Antibody variants against the RWD domain of human WDR59

A proline marks this site on the RWD domain of human WDR59, a subunit of the GATOR2 complex. It sits in a loop between an asparagine and a pair of threonines, with strands on one side and a helix on the other. A script introduced mutations into an antibody Fv modelled against this surface, and each variant was compared with the current lead, the best design up to that step. All structures and effects described here were predicted, and none rests on a binding measurement.

Target sequence: QEFSLINVQIRNVNVEMDAADRSCTVSVHCSNHRVKMLVKFPAQYPNNAAPSFQFINPTTITSTMKAKLLKILKDTALQKVKRGQSCLEPCLRQLVSCLESF

Starting Fv: VH: QVQLQQSGPRLVRPSQTLSLTCAISGDSVSNTNIAWSWIRQSPSRGLEWLGRTYYLTRWRNDYAVSVKSRITVNPDTSRNQFTLQLNSVTPEDTALYYCARQPLDDEVTESGFHYWGQGTLVTVSS VL: QSALTQPASVSGSPGQSITISCTGTSSNIGYSDLISWYQQHPDKAPKVLLYEVSKRASGVSSRFSGSKSGNTASLTISGLQAEDQADYHCSSVDSDPEPVFGGGTKLTVL

Folding the sequences together gives this model.
């Protein structure tokens, strides 16, 4: 499972896994923005079951920007899990890319 | 609907621990969309956010850098309240202390501190 | 010292418009659109007026408006009324991130 073996190494991203809760906390500290996010993984993940994403306030971005990001992350996750593929790393790379363009 | 009621001593001696309690009605201290914060106000420094407790898969705390070594914020789920403990106080900790409800997720509530306790003036003095 | 700088006091006459500034750095006001303004009457807790720079909290008069340019946020009160006499505090998010506040501005209505 992605939980037990997650080793995401993305610059300016820290991932704290909690296997017992099937979740991770993601912190992004790029030059433009600071955000924290909770990611929760359903039992069937990655098999046609996408994780949920929730920002943990405060962040440096507005509610409008958060809504746009959440839609992008959800869409990215769905494309991967429909194929039974893990989505955390692609989602986090998308998150960083979007935050750097803000 | 949401109300925050504070209690605790108003006079604390230097080097002692300041302890305050905030009782919550109309919401739950375990509400996963909310963090429960302490903020203080003094004439010299204005409003200062001190720290918070919240439940997201487990109980978590965030503390302001300025007080991180001395502060503890704990939930009490059985009484639906949360507490502040600030150790080793000095006269510089004299302030009006507020508890406040802090949204963790914008999709649920408007950002900002919309619900505050009534405030407790704590004097640190011999 | 406060993380954000506000003038200590401002004054205006009824019916006038006044503006209160809140100046920070690129690491708080400059980066963040999570800027809030609070009104505080004597012996009362602060009350949120604006959040996300310019969005009014529920029940807040349209006389209150907000803006941001560079590292400075501004609160404008138009049609000044006697009951607007209060302390005003700005807030942002710093690089930790955590909430940070200005030192407050006392508004006197003449």
């Amino acid at each position: 499972q992605e939980f037990s073996l997650i080793n995401v190494q993305i610059r300016n991203v820290n991932v704290e896994m909690d296997a017992a809760d099937r979740s991770c906390t993601v912190s992004v500290h790029c030059s433009n923005h600071r955000v924290k996010m909770l990611v929760k993984f359903p039992a069937q993940y990655p098999n046609n079951a996408a994780p949920s994403f929730q920002f943990i306030n405060p962040t440096t971005i507005t509610s409008t920007m958060k809504a746009k990001l959440l839609k992008i992350l959800k869409d990215t996750a769905l494309q991967k899990v429909k194929r039974g593929q893990s989505c955390l790393e692609p989602c986090l790379r998308q998150l960083v890319s979007c935050l750097e363009s803000f | 609907q949401v109300q925050l009621q504070q209690s605790g001593p108003r006079l604390v001696r230097p080097s002692q621990t300041l302890s305050l309690t905030c009782a919550i009605s109309g919401d739950s201290v375990s509400n996963t969309n909310i963090a429960w914060s302490w903020i203080r106000q003094s004439p010299s420094r204005g409003l200062e956010w001190l720290g918070r407790t919240y439940y997201l898969t487990r109980w978590r705390n965030d503390y302001a850098v300025s007080v991180k070594s001395r502060i503890t914020v704990n939930p009490d789920t059985s009484r639906n309240q949360f507490t502040l403990q600030l150790n080793s106080v000095t006269p510089e900790d004299t302030a009006l202390y507020y508890c406040a409800r802090q949204p963790l997720d914008d999709e649920v509530t408007e950002s900002g501190f919309h619900y505050w306790g009534q405030g407790t003036l704590v004097t640190v003095s011999s | 010292q406060s993380a954000l700088t506000q003038p200590a006091s401002v004054s205006g006459s009824p019916g006038q418009s006044i503006t209160i500034s809140c100046t920070g750095t690129s690491s708080n006001i400059g980066y963040s659109d999570l800027i809030s303004w609070y009104q505080q009457h004597p012996d009362k807790a602060p009350k949120v007026l604006l959040y996300e720079v310019s969005k009014r909290a529920s029940g807040v008069s349209s006389r209150f408006s907000g803006s941001k340019s560079g590292n400075t946020a501004s609160l404008t009160i138009s049609g000044l009324q006697a009951e607007d006499q209060a302390d005003y505090h700005c807030s942002s998010v710093d690089s930790d991130p955590e909430p940070v506040f200005g030192g407050g501005t006392k508004l006197t209505v003449l």

Residues are numbered sequentially along each chain; antibody residues are labelled VH or VL, and unlabelled ones belong to the target. In the starting model, CDR-H2 lay across the strands and reached Asp21, while CDR-H3 met Asn57 and the helix at Ser63 and Lys66. The VL loops covered Ser31, Asn32, Arg34 and the stretch from Pro58 to Ser63.

1. VL Ser95→Glu/VL Glu98→Leu, both in CDR-L3, produced a large predicted loss, and the starting design remained the current lead. The new glutamate kept the serine's main-chain hydrogen bond to Arg34 and also rested against that residue, while the leucine, like its predecessor, only grazed Pro58. Elsewhere, VH Arg60 lost its hydrogen bond to Thr25, but VL gained contacts along the target loop. These changes did not explain so large a loss.

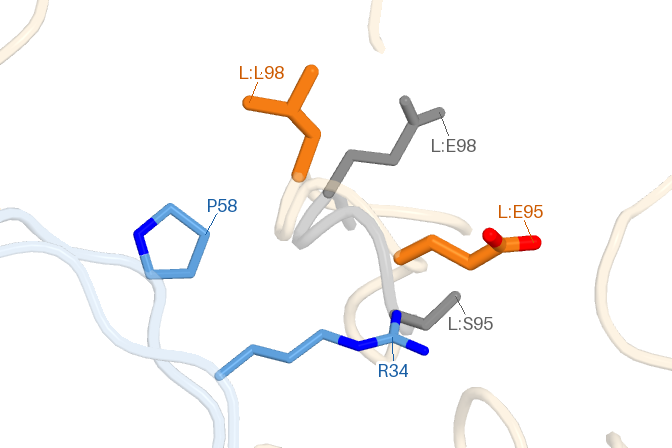
VL Ser95→Glu/VL Glu98→Leu beside Arg34 and Pro58, with old side chains in gray, new ones in orange and target residues in blue. These views use one predicted model apiece and draw its polar contacts as dashes; the text goes by what most predictions agree on, which may be fewer bonds.

2. With VL Tyr31→Gln/VL Ser95→Tyr, the modelled interface improved, and both mutations were carried forward. In CDR-L1, the original tyrosine had lain against Ser31 and Asn32 and bonded to the backbone of Ser31; the glutamine lay against Asn32 and His33 instead. VL Tyr95 approached His29 and Arg34 only loosely, without the earlier main-chain bond, and VH Arg60 gained a salt bridge to Asp21. Neither mutation could be credited alone.

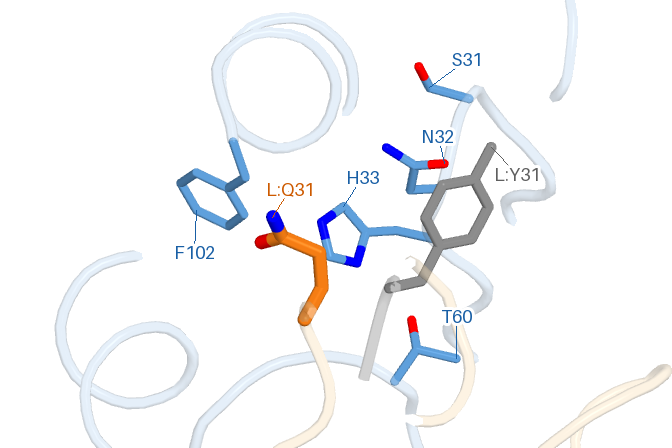
VL Tyr31→Gln with nearby target residues, including Ser31, Asn32, His33 and Thr60.

3. VH Arg52→Tyr/VL Asp33→Arg greatly reduced predicted binding and was discarded. In the current lead, VH Arg52 in CDR-H2 hydrogen-bonded to the backbone of Asn57, and VL Asp33 in CDR-L1 touched Thr62. The variant could not be placed reliably on the target, so its contacts could not show whether the aromatic substitution, the charge reversal or both were responsible.

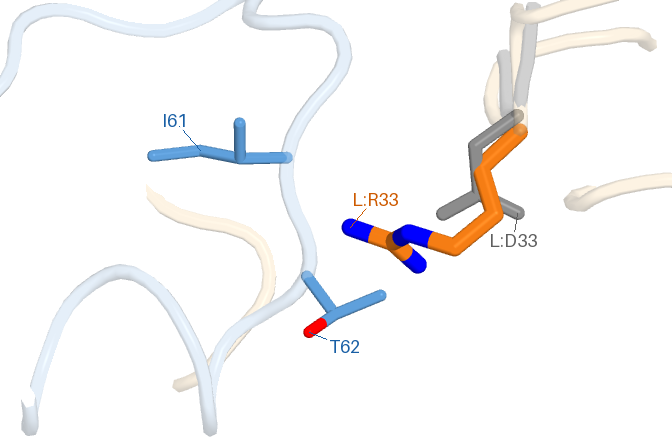
VL Asp33→Arg near Ile61 and Thr62, with the previous binder superimposed on the new pose.

4. VL Gln31→Ile/VL Pro97→Leu gave a predicted gain and became the current lead. The isoleucine contacted Asn32 and Thr60, and its main chain bonded to His33. In CDR-L3, where the proline had touched only Arg34, the leucine also reached Val35 and Thr59. VL Asp33 gained a backbone-to-backbone bond with Thr60, although the salt bridges from VH Arg60 to Asp21 and VH Asp62 to Lys36 disappeared. Each aliphatic side chain now spanned neighbouring target segments, which may have underlain their joint benefit.

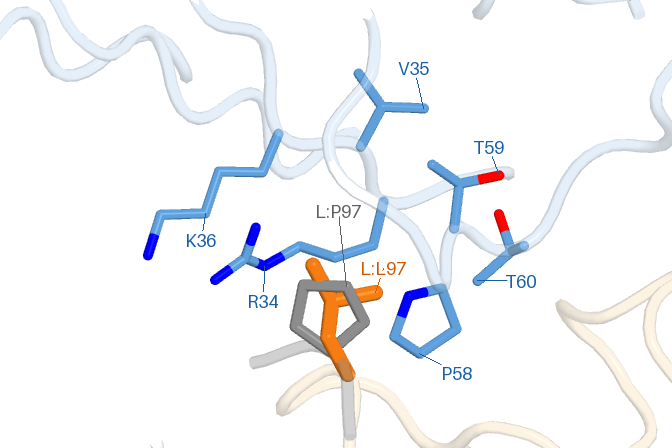
VL Pro97→Leu beside target residues Arg34 to Lys36 and Pro58 to Thr60.

5. After VH Arg60→Leu/VL Leu97→Asp, the modelled interface deteriorated sharply, and the current lead was retained. VH Arg60 had been only marginally in contact with Thr25 and Leu38, whereas VL Leu97 had nestled against Arg34, Val35 and Thr59. No dependable arrangement emerged for the variant. Placing a carboxylate where leucine had fitted was plausibly costly, even near Arg34, but the VH mutation may also have contributed.

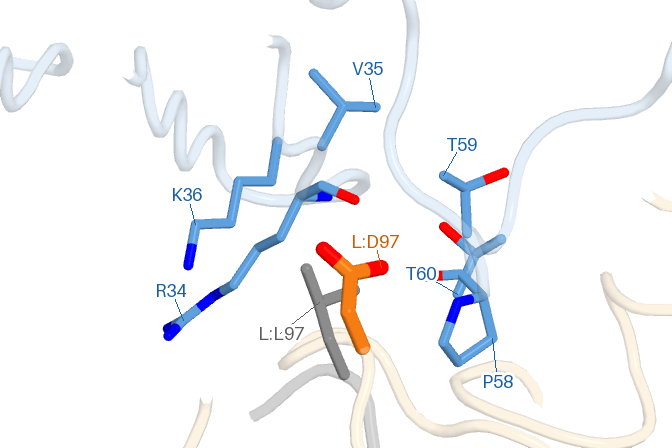
VL Leu97→Asp with target residues including Arg34, Val35 and Thr59.

6. VH Tyr54→Arg/VL Ile31→Leu brought a large predicted loss and was not kept. The CDR-H2 tyrosine had covered Ile56, and the isoleucine had engaged Asn32, His33 and Thr60. The new complex was too uncertain for contacts to be assigned. A charged arginine would be expected to suit the nonpolar Ile56 less well than an aromatic ring, although this step did not isolate that effect.

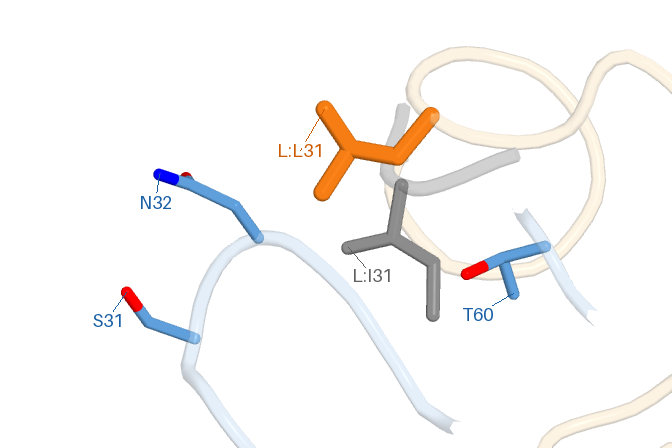
VL Ile31→Leu near Ser31, Asn32 and Thr60.

7. VH Gln102→Tyr, in CDR-H3, slightly improved predicted binding and was carried forward. The glutamine had scarcely reached Pro58, whereas the tyrosine lay against both Asn57 and Pro58. Nearby, VH Leu104 gained packing against Asn57 and lost its backbone-to-backbone bond with that residue. Aromatic rings often sit favourably against proline, which offered a likely reason for the small gain from this single mutation.

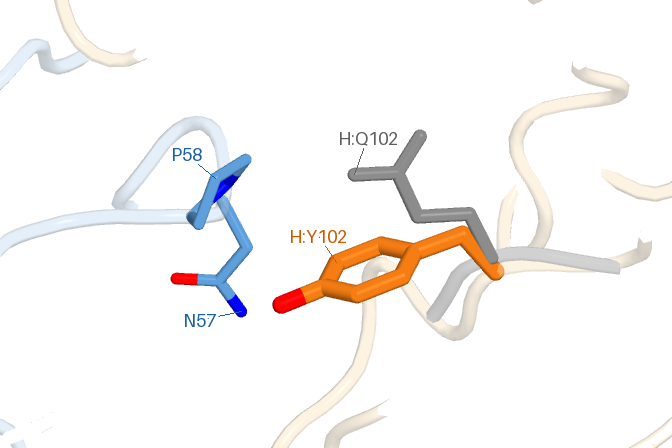
VH Gln102→Tyr beside Asn57 and Pro58.

8. VL Tyr95→Leu left predicted binding essentially unchanged, so the tyrosine stayed. In the current lead, VL Tyr95 made a main-chain hydrogen bond to Arg34; the leucine leaned on Arg34 instead. VH Leu56 gained contact with Leu38, while VL Ile31 lost its bond to His33. An aromatic ring therefore appeared unnecessary at VL position 95.

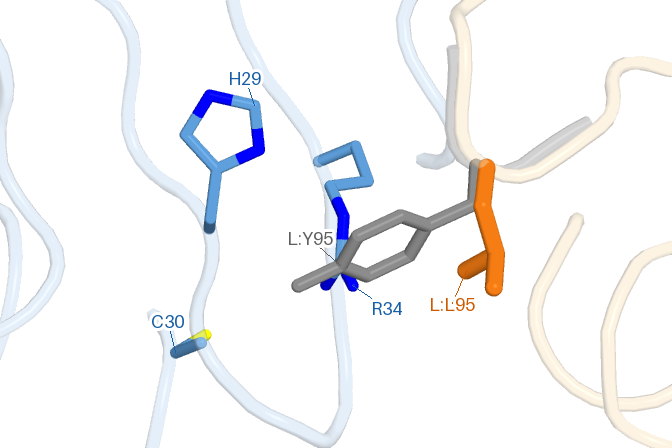
VL Tyr95→Leu with His29, Cys30 and Arg34.

9. VH Arg52→Val/VL Leu34→Met yielded neither a clear predicted gain nor a loss and was not adopted. The valine gave up the arginine's bond to the Asn57 backbone and found no lasting partner. In CDR-L1, the methionine settled against Thr60 and Ile61, which the leucine had merely skimmed, and the main chain of VH Pro103 bonded to Asn57. The arginine was thus replaceable in this setting, perhaps because the new contacts compensated.

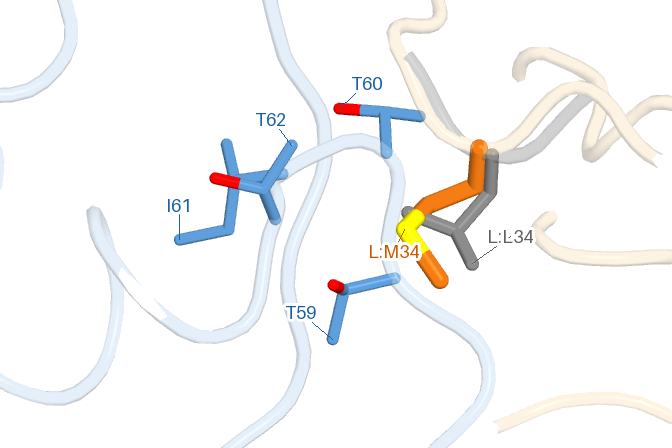
VL Leu34→Met alongside target residues Thr59 to Thr62.

10. With VL Ser32→Thr/VL Leu34→Ser, predicted binding was about the same, and the current lead stood. VL Thr32 preserved the contact with Thr60 and added a hydrogen bond to its backbone, while VL Ser34 bonded to the backbone of Thr59. However, VL Ile31 lost its hold on His33 and Thr60. Small hydroxyl side chains seemed to suit the loop backbone, but their bonds may only have offset what was lost beside them.

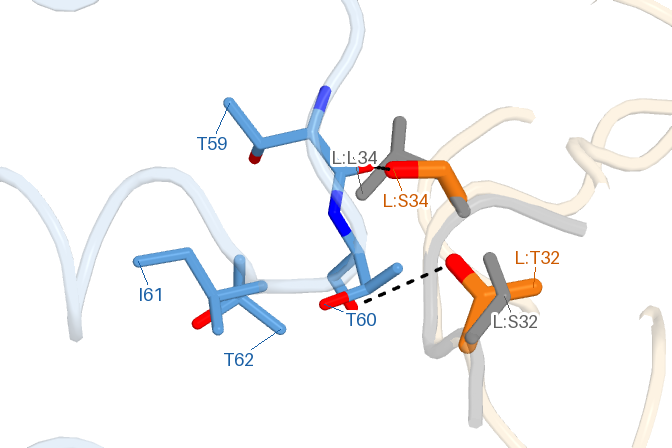
VL Ser32→Thr/VL Leu34→Ser alongside target residues Thr59 to Thr62.

11. VH Leu104→Tyr/VL Leu97→Arg made the modelled interface deteriorate severely, and the pair was set aside. The tyrosine extended the leucine's contact with Asn57 to include Pro58, while VH Arg52 and VH Tyr102 lost their interactions with Asn57. VL Arg97 left Arg34, Val35 and Thr59, bonded to the backbone of Ile56 and lay against Lys36. Repulsion from that lysine, together with the lost leucine packing, was a plausible cause, though rearrangement around Asn57 could have shared in it.

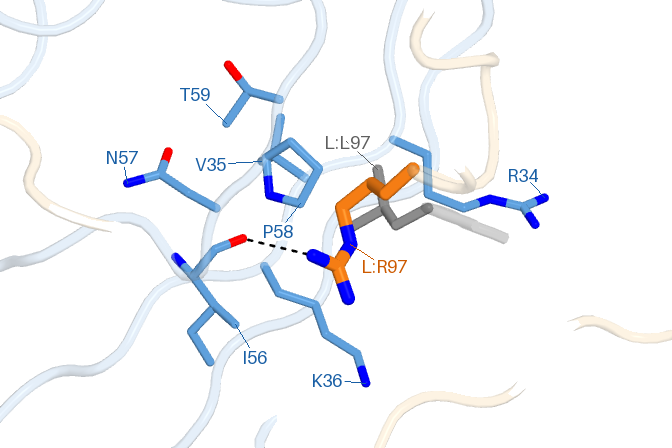
VL Leu97→Arg with target residues Arg34 to Lys36 and Ile56 to Thr59.

12. VH Ile34→Tyr, in CDR-H1, had no appreciable effect on predicted binding and was not retained. Neither side chain made persistent contact with the target. Some distant interactions shifted, with VH Arg58 gaining a salt bridge to Glu16 and VL Ile31 losing its bond to His33, but the outcome was consistent with a position outside the interface.

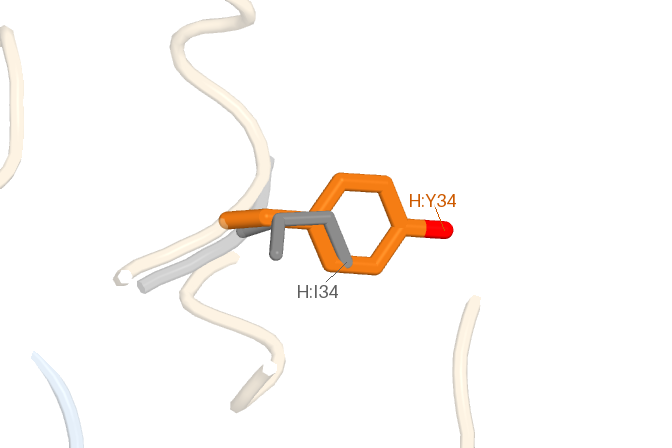
VH Ile34→Tyr, with no target residue near enough to be shown.

13. For VH Tyr54→Trp/VH Asp105→Asn, predicted binding was reduced, and neither mutation was kept. Tryptophan covered Ile56 as tyrosine had. In CDR-H3, the aspartate had only brushed Asn57, and the asparagine was similarly peripheral to Gln54 and Asn57. The bulkier ring or the removed negative charge may have mattered, but the largely preserved local contacts gave no clear explanation.

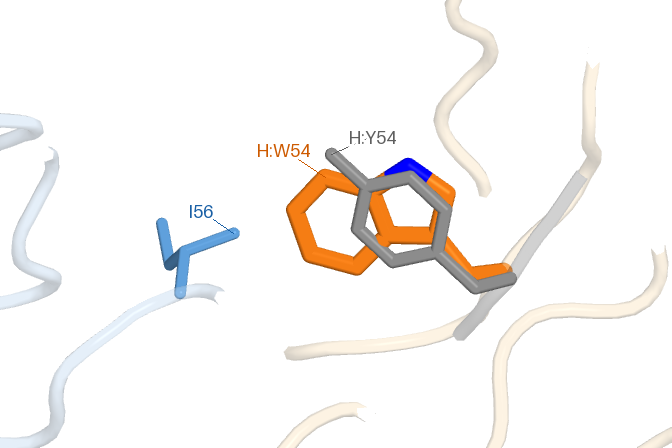
VH Tyr54→Trp beside Ile56.

14. VL Asp33→Phe/VL Glu52→His resulted in a predicted loss, leaving the current lead in place. The phenylalanine spread over Thr60, Ile61 and Thr62 but lacked the aspartate's backbone-to-backbone bond with Thr60. In CDR-L2, the glutamate had touched Thr62 and hydrogen-bonded to both the backbone and side chain of Ser63; the histidine maintained none of this. VH Tyr54 also came away from Ile56. The added nonpolar contact apparently did not make up for these combined losses.

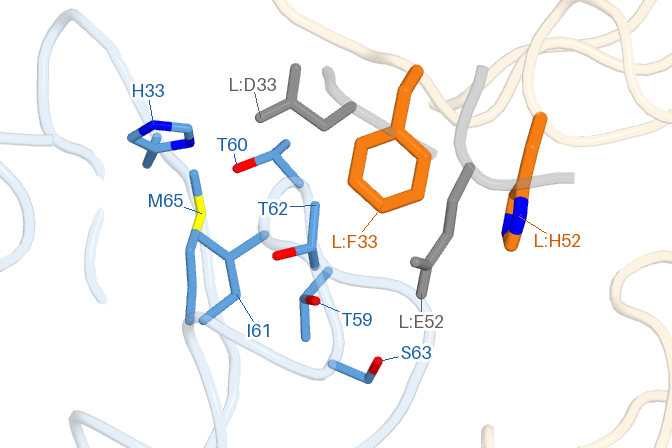
VL Asp33→Phe/VL Glu52→His with His33, Thr59 to Ser63, and Met65.

15. Following VL Glu52→Asn/VL Tyr95→His, predicted binding was effectively unchanged, and the variant was not taken forward. The asparagine lost the glutamate's contacts with Thr62 and Ser63, while the histidine kept the main-chain bond to Arg34. Salt bridges formed from VH Arg60 to Asp21 and from VH Asp62 to Lys36, possibly in compensation. Losing the glutamate's contacts therefore seemed insufficient, by itself, to explain step 14.

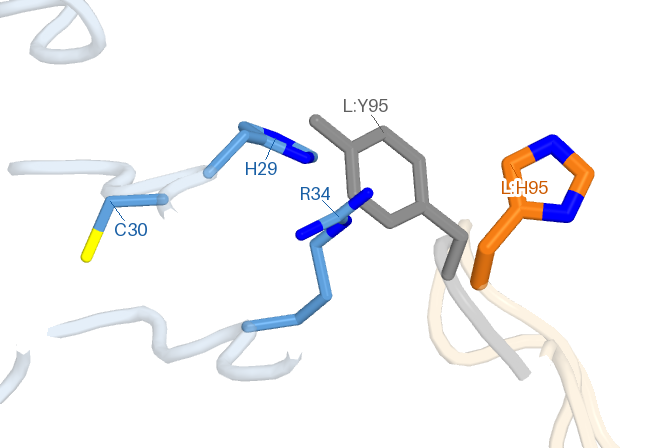
VL Tyr95→His near His29, Cys30 and Arg34.

16. VL Ile31→Ala/VL Tyr95→Asn roughly matched the current lead in predicted binding and did not replace it. The alanine had only glancing contacts where the isoleucine had engaged His33 and Thr60. The asparagine rested against His29 and hydrogen-bonded to Arg34, and VH Asp106 lost its packing against Ser63 and Lys66. Either the isoleucine contributed little, or new contacts such as the asparagine's balanced its removal.

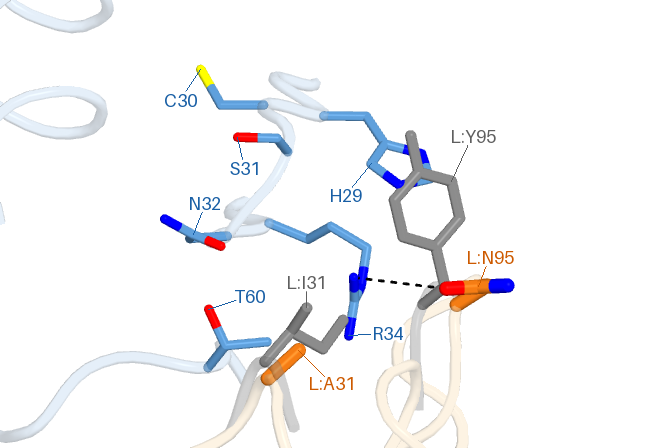
VL Ile31→Ala/VL Tyr95→Asn with target residues including His29, Asn32, Arg34 and Thr60.

The best design overall was the variant from step 7, which differed from the start by VH Gln102→Tyr/VL Tyr31→Ile/VL Ser95→Tyr/VL Pro97→Leu. Its predicted binding was greatly improved over the starting Fv, and its interface was modelled with confidence.

Final Fv: VH: QVQLQQSGPRLVRPSQTLSLTCAISGDSVSNTNIAWSWIRQSPSRGLEWLGRTYYLTRWRNDYAVSVKSRITVNPDTSRNQFTLQLNSVTPEDTALYYCARYPLDDEVTESGFHYWGQGTLVTVSS VL: QSALTQPASVSGSPGQSITISCTGTSSNIGISDLISWYQQHPDKAPKVLLYEVSKRASGVSSRFSGSKSGNTASLTISGLQAEDQADYHCSSVDYDLEPVFGGGTKLTVL

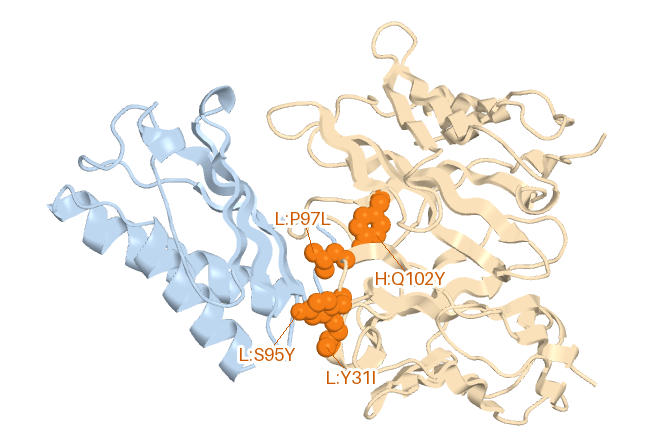
The whole final complex, with the target in pale blue, the binder in pale orange and side chains that differ from the start as orange spheres.

Taken together, the predictions favoured a binder that enclosed the loop from Asn57 to Thr62 while covering the adjacent strand at Arg34 and Val35. Tyrosine at VH position 102, against Asn57 and Pro58, gave the only gain traceable to a single mutation, and it was slight. Leucine at VL position 97 linked strand and loop and belonged to an improving pair, while tyrosine at VH position 54 was the preferred cover for Ile56. Around this centre, complementary charges paired VH Arg58 with Asp18 and Asp21, and VH Asp106 with Lys66, although neither antibody residue was varied.

Other positions were more permissive in the models. VL position 95 accepted leucine in place of tyrosine, and also histidine or asparagine within paired mutations. VH position 52 and VL positions 31, 32, 34 and 52 each tolerated some replacement, and extra hydrogen bonds to the loop did not guarantee a gain. The predictions argued against either charge at VL position 97, arginine or tryptophan at VH position 54, and bulky replacements for VL Asp33, whose main chain bonded to Thr60. They also disfavoured VL Ser95→Glu/VL Glu98→Leu. Because every predicted loss came from paired mutations, the cautions about individual positions remained inferences.